The target was a bacterial lipoprotein of the ApbE family. The site of interest combined beta strands with short helical stretches and loops, including the end of the chain.

Target sequence: MPAEHRDAARRYRAGLAARKGEATFQVVVGESDLLITATSDLSSVAGGAVRALRGQITSYAALHPDFLDSLSPLPPAPGAPEIVRRMCAAAAAVDVGPMAAVAGAVAMMTAEALSSLSTELLVENGGDLYCISTKERTIGLLADPAQGIALGVRVAADEFPVSFCSSSGRIGHSLSFGRGDLVAVRAGDACLADAAATALANRLGTSRDLTRVTDQAMAWEGIGIEGVFAQLGEKMAVWGRMELTAAALD

The binder was a nanobody, a single antibody domain with three variable loops (CDR1 to CDR3) on a supporting framework.

Starting sequence: QVQLVESGGGLVQPGGSLRLSCAASGFIGEYLLDTWVRQAPGKGPEWIAVITGKGTTNRTDSTKGRFTISRDNAKNTLYLQMTSLKPEDTALYYCAKLILDGRGSLHLYRGPGTQVTVSS

Here is the predicted structure of the unmutated complex.
Amino acid sequence: MPAEHRDAARRYRAGLAARKGEATFQVVVGESDLLITATSDLSSVAGGAVRALRGQITSYAALHPDFLDSLSPLPPAPGAPEIVRRMCAAAAAVDVGPMAAVAGAVAMMTAEALSSLSTELLVENGGDLYCISTKERTIGLLADPAQGIALGVRVAADEFPVSFCSSSGRIGHSLSFGRGDLVAVRAGDACLADAAATALANRLGTSRDLTRVTDQAMAWEGIGIEGVFAQLGEKMAVWGRMELTAAALD
Amino acid sequence: QVQLVESGGGLVQPGGSLRLSCAASGFIGEYLLDTWVRQAPGKGPEWIAVITGKGTTNRTDSTKGRFTISRDNAKNTLYLQMTSLKPEDTALYYCAKLILDGRGSLHLYRGPGTQVTVSS
């Protein structure tokens, strides 16, 4: 039962986001564990897309030994695959290593590969979500089992595509409302959202850092950051396009 | 600084109605999310209803539409209108508020609650 908090967070996010008649399915390739909601079960095609994207990353890393380990931006080599180029660009924009964008990149580019097959695509890779939709959605942020509620962000039908990417600073992810640590970033580009969530989480040491995190996210509005939610312990801060709402937990 | 005080509870017969109030004082900032929660004897807390700062409401299915949340911003007061009350609605009812201050910080406040007892 040790993984039940992580599994509960995934189930609550899927339950808040999904609509009746949609298929939700899992794709696992190596360390990539994606939960996908679409108009139909696209498991086979999605698996192929994830394998291809991972292959591009691993082949590139074999030829460029710093790629996997750098904590600082790296320029892409000439001829780098598109996923690598997008990871490097996002990482450079917020001053982190390229692998900080990997989970968002895989989620986004898997969704892009499937986009001709479904008008609705909610692709989650770990805590990183990329969404294409024609319908209003609620994207889950955290849950409070003691209060029986979950917090999410309302996204209108005309605001897609959008990503919400999260990272943990120094303490593991908590499901308790008002308890834990979490940085969740909204942007159109999931590589950017993922890299920014990593950069901001690295700066979140004490609750006084919460306003520094939201100020930094606001300073990045010009490069595509649309909003942030940050939590450390019982303290929380929010900025930008983050229309908070609540729903019952089951 | 912010204080929440619930009122309007009491003893009521089955089928009756009550309106609970949650008055906020010391308010600084924007209400993002206001909620009512109840806790019956020997049970865990149960969420009842929420209203967001933009006025969107949601409520638990367990009360089958008998309870309605509303807010009067001019009076800084949150309401829960309860109708067709049943003995199983007997509980301590409290409000919780999520407030965004002018510096971008979120604060969660909780009141002490008001008792509702539904009994013949």

Residues are numbered sequentially along each chain, not by an antibody scheme. Every structure and effect reported here was predicted by computer rather than measured. A script made each mutant from the best design so far, called the parent.

## Mutant 1: Asn58Gly

Asn58 sat in the binder's CDR2, with no assignable contacts because the starting design could not be placed reliably on the target. For this binder, Asn58Gly was predicted to hinder binding. The mutant could not be placed either, so contacts offered no explanation, and Asn58 stayed.

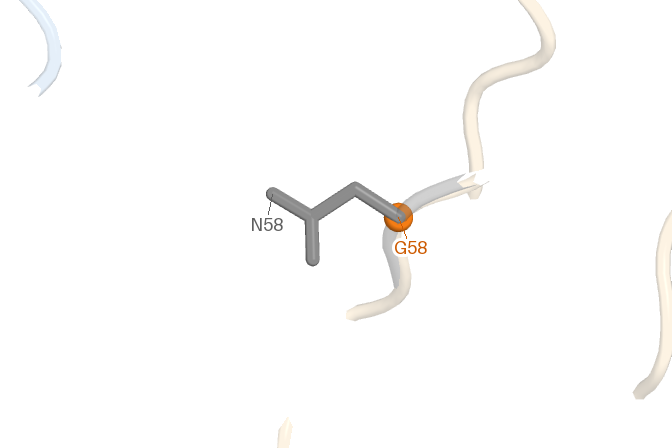
Asn58Gly with the old binder overlaid on the new pose, the old side chain gray and the new orange; target residues, blue in close-ups, are too distant to appear. Dashes in these pictures mark polar contacts in a single prediction; the description keeps to bonds found in a majority of the models.

## Mutant 2: Ser105Leu

The binder's Ser105, in CDR3, likewise had no known partners. If tested, Ser105Leu would be expected to come out far ahead of the parent. The binder now took up a defined position, with Leu105 against the target's Leu210 and Thr211. Leucine probably supplied a nonpolar anchor that small, polar serine could not. This mutant became the parent.

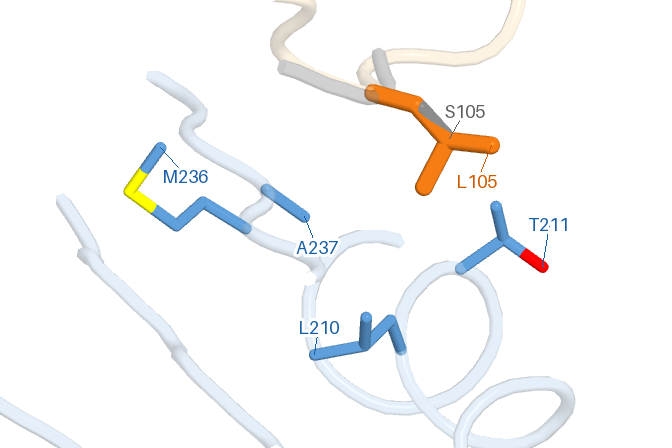
Ser105Leu with target residues Leu210, Thr211, Met236 and Ala237.

## Mutant 3: Leu33Asn, Val50Leu and Gly104Thr

In the parent, Leu33 (CDR1) rested on the target's Leu244 and Thr245, Val50 (CDR2) met its Ala246, and Gly104 (CDR3) shared a backbone hydrogen bond with its Val238. After Leu33Asn, Val50Leu and Gly104Thr, the binder was predicted to bind more loosely.

Leu50 and Thr104 kept those contacts, but the binder shifted, and Asn33 only grazed the target's Gly148, Ala150, Leu151 and Ala246. Lost nonpolar packing at position 33 was a plausible cause, though this mutant could not separate the changes. None was kept.

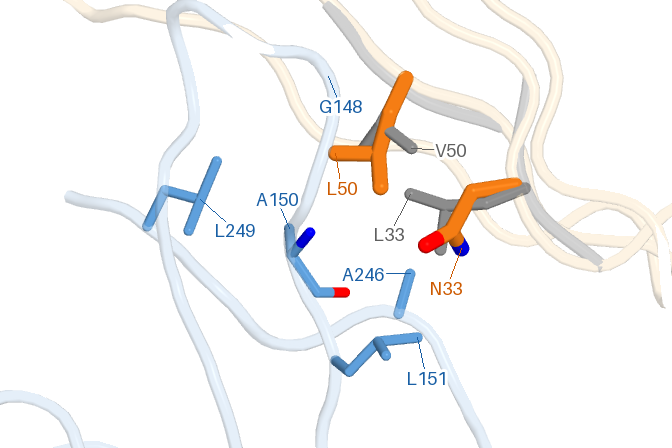
Leu33Asn and Val50Leu, with the old binder overlaid on the new pose, near target residues Gly148, Ala150, Leu151, Ala246 and Leu249.

## Mutant 4: Glu30Gly

Glu30, in the binder's CDR1, made no lasting contact with the target. Predicted binding by the Glu30Gly mutant resembled that of the parent. Glycine found no partner either, suggesting that this side chain mattered little, although the binder's Leu106 lost touch with the target's Leu244. The parent was retained.

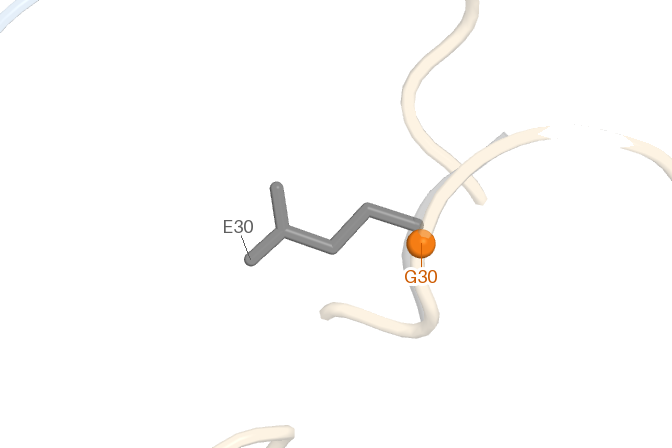
Glu30Gly, with no target residue near enough to show.

## Mutant 5: Arg103His

Arg103, in CDR3, only brushed the target's Thr211. Engineered into the parent, Arg103His preserved modelled binding. Histidine brushed the same residue, and the binder's Leu106 again came away from the target's Leu244. So marginal a contact at position 103 probably left little to gain or lose. The change was not carried forward.

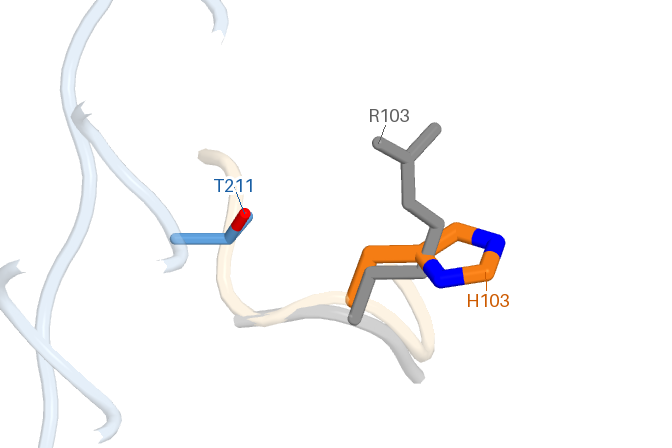
Arg103His beside the target's Thr211.

## Mutant 6: Lys54Asp

Lys54, in CDR2, lay against the target's Glu243. In this binder, Lys54Asp sharply reduced predicted binding, and the mutant had no reliable placement. Swapping a positive side chain for a negative one beside a glutamate may have turned attraction into repulsion. Lys54 stayed.

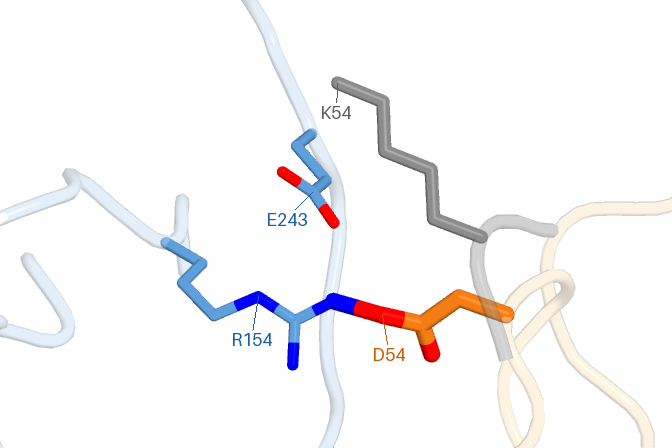
Lys54Asp with target residues Arg154 and Glu243.

## Mutant 7: Leu105Asn

This change returned to the binder's Leu105, which leaned on the target's Leu210 and Thr211. Leu105Asn was predicted to hinder binding severely. Asparagine made only glancing contact with those residues and with the target's Met236 and Ala237. It is close to leucine in size but polar like serine, so nonpolar character seemed to be what this position needed. The leucine was kept.

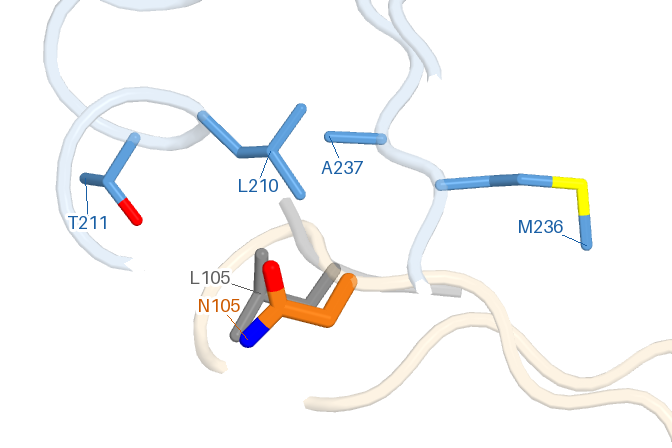
Leu105Asn with target residues Leu210, Thr211, Met236 and Ala237.

## Mutant 8: Thr52Ile

Thr52, in CDR2, sat against the target's Thr245. In a test, Thr52Ile would be expected to fall far behind the parent. No dependable arrangement of the complex emerged, leaving no new contacts to inspect. Isoleucine replaces threonine's hydroxyl with a larger, nonpolar ethyl group, so either crowding or lost polarity could have been responsible. The change was dropped.

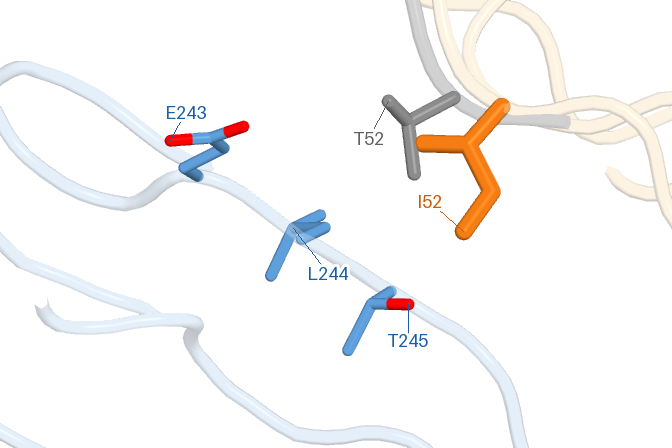
Thr52Ile with target residues Glu243, Leu244 and Thr245.

## Mutant 9: Leu33Asn

Here the binder's Leu33, which contacted the target's Leu244 and Thr245, was changed alone. After Leu33Asn, predicted binding was far looser, and the binder no longer settled in a clear position. This supported the suspicion raised by mutant 3: a polar amide, costly to strip of water, probably suited this largely nonpolar patch poorly. The parent stood.

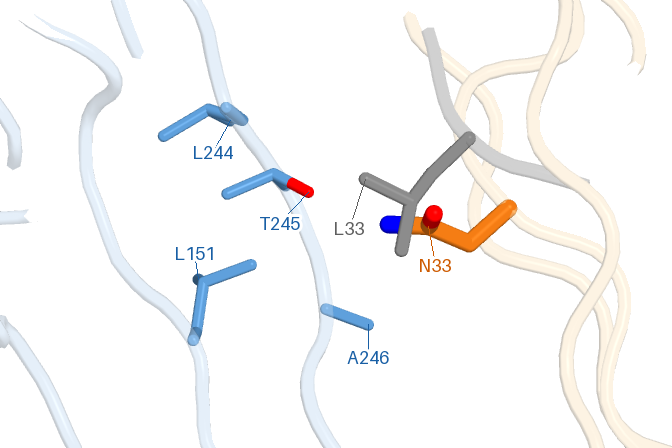
Leu33Asn with target residues Leu151, Leu244, Thr245 and Ala246.

## Mutant 10: Leu98Lys and Leu105Val

In CDR3, Leu98 lightly touched the target's Leu151, Met236 and Leu244, while Leu105 pressed on its Leu210 and Thr211. Computed binding by the mutant carrying Leu98Lys and Leu105Val trailed the parent's by a wide margin, and its position became uncertain. Lysine may have brought a charge into oily surroundings, and the shorter valine may have fallen short of its partners. The blame could not be divided, and both changes were discarded.

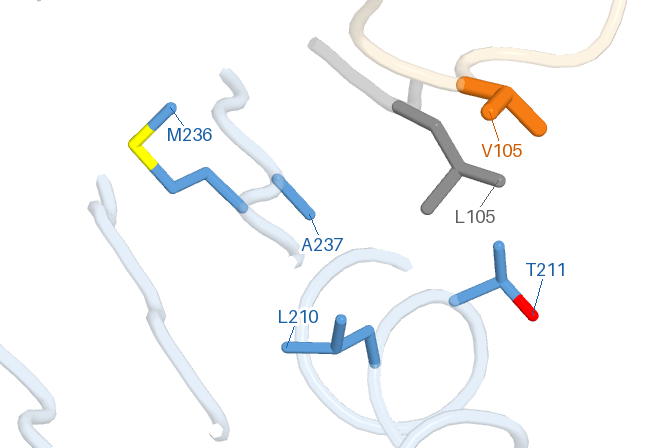
Leu105Val, with the mutant overlaid on the parent's pose, near target residues Leu210, Thr211, Met236 and Ala237.

## Mutant 11: Leu100Glu

Leu100, in CDR3, rested on the target's Val238. Introduced into the parent, Leu100Glu tightened predicted binding.

Glutamate only skimmed Val238, and the new contacts appeared in CDR2: Thr52 met and hydrogen-bonded to the target's Glu243, and Thr56 reached its Arg154. The binder's Leu106 lost contact with the target's Leu244. The benefit may have been indirect, since glutamate's own contacts did not explain it. This mutant became the parent.

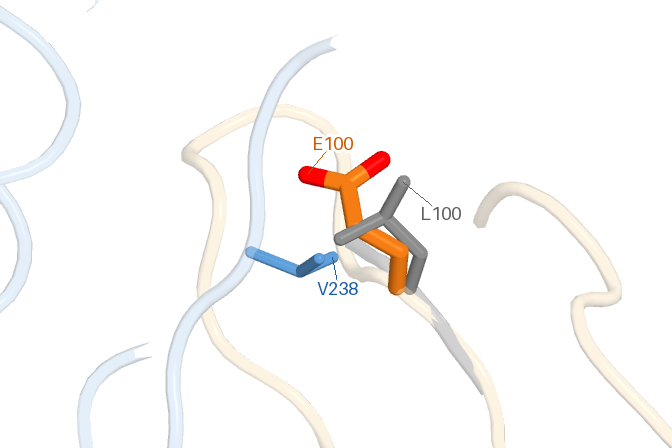
Leu100Glu beside the target's Val238.

## Mutant 12: Leu33Trp

The new parent's Leu33 still lay on the target's Leu244 and Thr245. In this binder, Leu33Trp greatly reduced computed binding. Tryptophan kept both partners and added the target's Leu151 and Ala246, so touching more residues was no guarantee of improvement. Its bulky rings may have fitted awkwardly, though the contacts did not show this. Leu33 stayed.

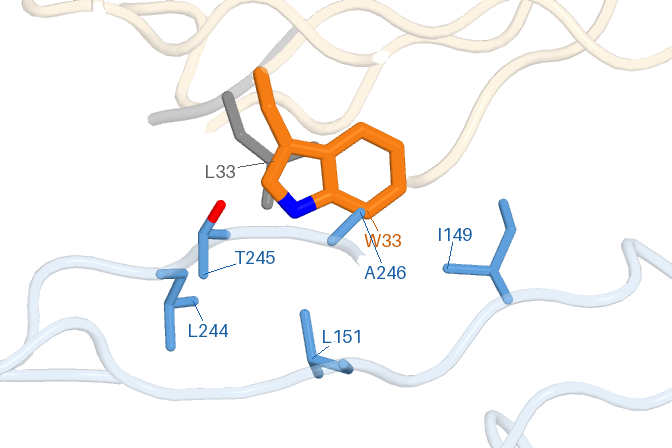
Leu33Trp with target residues Ile149, Leu151, Leu244, Thr245 and Ala246.

## Mutant 13: Arg103Pro and His107Thr

In CDR3, Arg103 grazed the target's Thr211 and Thr214, and His107 had no consistent partner. Together, Arg103Pro and His107Thr were predicted to help binding.

Pro103 made no lasting contact, but Thr107 lay against the target's Lys235 and hydrogen-bonded to it. The binder shifted, so that its Leu33 met the target's Ala246 and its Thr35 hydrogen-bonded to the target backbone at Gly148. Its Trp47 left the target's Ala247 and Ala248, and its Thr52 lost the bond to Glu243. Threonine's new bond and a loop stiffened by proline could each have contributed. Both changes were carried forward.

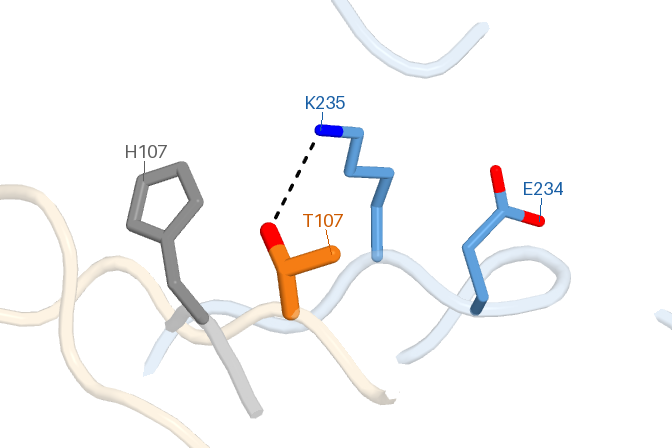
His107Thr with target residues Glu234 and Lys235.

## Mutant 14: Leu32Ile, Leu33Ile and Gly102Ala

In CDR1, Leu32 just reached the target's Leu244 and Leu33 rested on its Ala246, while Gly102 in CDR3 had no regular contact. A binder with Leu32Ile, Leu33Ile and Gly102Ala would be expected to come out ahead of the parent.

Ile32 settled against Leu244, and Ile33 touched the target's Leu151 as well as Ala246. Ala102 remained without a partner. Elsewhere, the binder's Asp61 gained a backbone hydrogen bond with the target's Asp250, and its Leu98 lost the target's Ile149. Isoleucine has leucine's size but branches closer to the backbone, which may have improved the fit, though no change was tested alone. All three entered the parent.

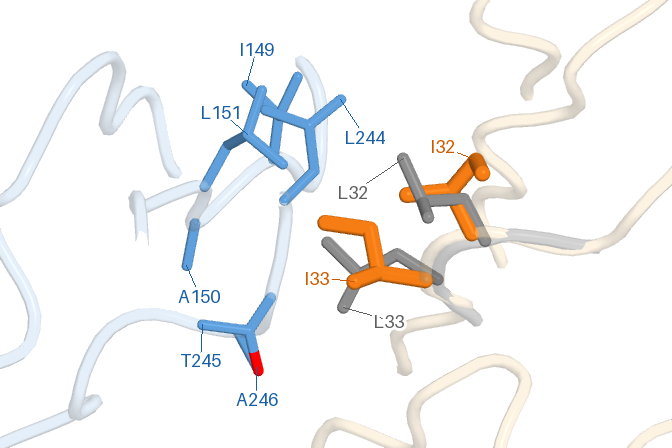
Leu32Ile and Leu33Ile with target residues Ile149, Ala150, Leu151, Leu244, Thr245 and Ala246.

## Mutant 15: Leu98Met, Gly104Leu and Thr107Asp

In CDR3, Leu98 contacted the target's Leu151 and Met236, Gly104 paired backbones with its Val238, and Thr107 hydrogen-bonded to its Lys235. After Leu98Met, Gly104Leu and Thr107Asp, the binder was predicted to hold on more loosely.

Each change looked attractive locally. Met98 added the target's Phe177, Leu104 kept the backbone bond and added its Trp239, and Asp107 formed a salt bridge with Lys235. Other contacts also formed, but the binder's Ile33 and Thr52 lost the target's Ala246, and its Ala96 lost the target's Gly148. Those losses may have outweighed the gains. The parent was retained.

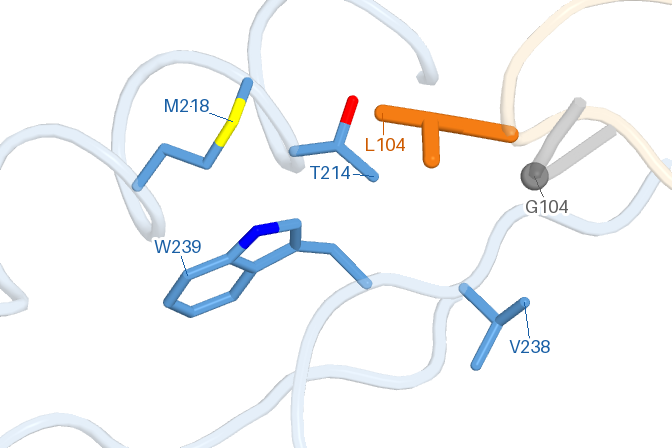
Gly104Leu with target residues Thr214, Met218, Val238 and Trp239.

## Mutant 16: Arg59Gly

Arg59, in CDR2, made faint contact with the target's Leu249 and Asp250. Modelled binding by the Arg59Gly mutant was much like the parent's. Glycine still grazed Leu249, and the binder's Thr60 now rested on it too. The arginine apparently contributed little despite the nearby negative charge. The change was not adopted.

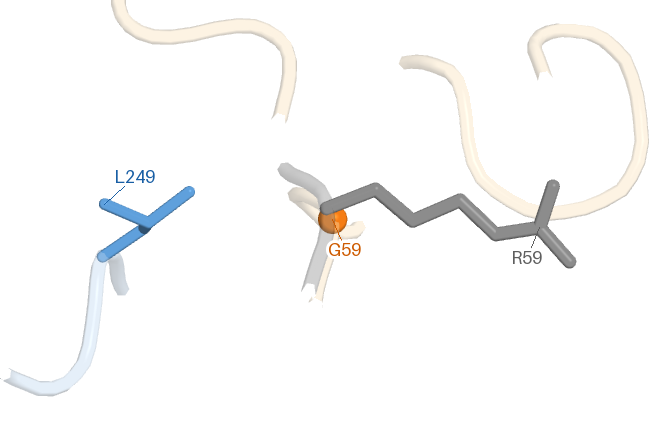
Arg59Gly beside the target's Leu249.

## What the target wants

The best design was mutant 14, which carried Leu32Ile, Leu33Ile, Leu100Glu, Gly102Ala, Arg103Pro, Ser105Leu and His107Thr. Its interface was modelled with confidence, and its predicted binding was far better than the starting design's.

Final sequence: QVQLVESGGGLVQPGGSLRLSCAASGFIGEYIIDTWVRQAPGKGPEWIAVITGKGTTNRTDSTKGRFTISRDNAKNTLYLQMTSLKPEDTALYYCAKLIEDAPGLLTLYRGPGTQVTVSS

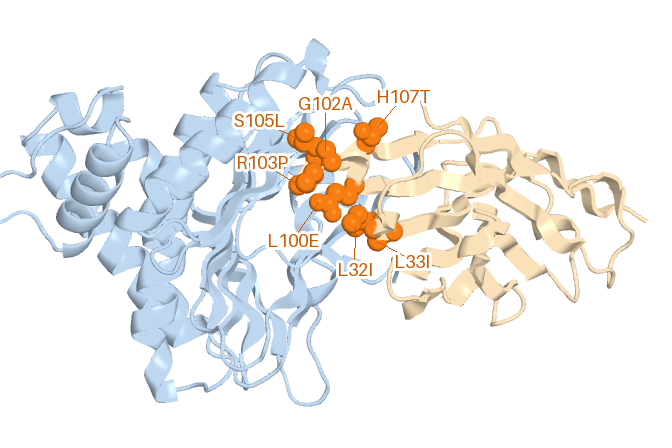
The whole final complex, with the target pale blue, the binder pale orange and side chains that differ from the start as orange spheres.

The predictions favored a CDR3 running along a target strand, with binder residues Gly104, Leu106 and Leu108 bonded backbone to backbone with the target's Val238, Met236 and Glu234. Between them, position 105 did far better with leucine than with polar serine or asparagine, and Leu105 ended up against the target's Ala237. Threonine at 107, introduced alongside Pro103, gave the target's Lys235 a hydrogen-bonding partner. Glutamate was preferred to leucine at 100, for unclear reasons.

They also favored medium-sized nonpolar side chains at binder positions 32, 33 and 98, covering the target's Leu151, Met236, Leu244 and Ala246. The binder's Thr35 and framework residues Pro45, Trp47 and Tyr94 engaged the target's stretch from Ala143 to Ala150, though they were never varied.

The choices to avoid, by these predictions, were asparagine or tryptophan at binder position 33, isoleucine for threonine at 52, a negative charge at 54 near the target's Glu243, and possibly a charge at 98. Overall, they favored backbone pairing supported by moderately sized nonpolar side chains over extra bulk that merely touched more of the target.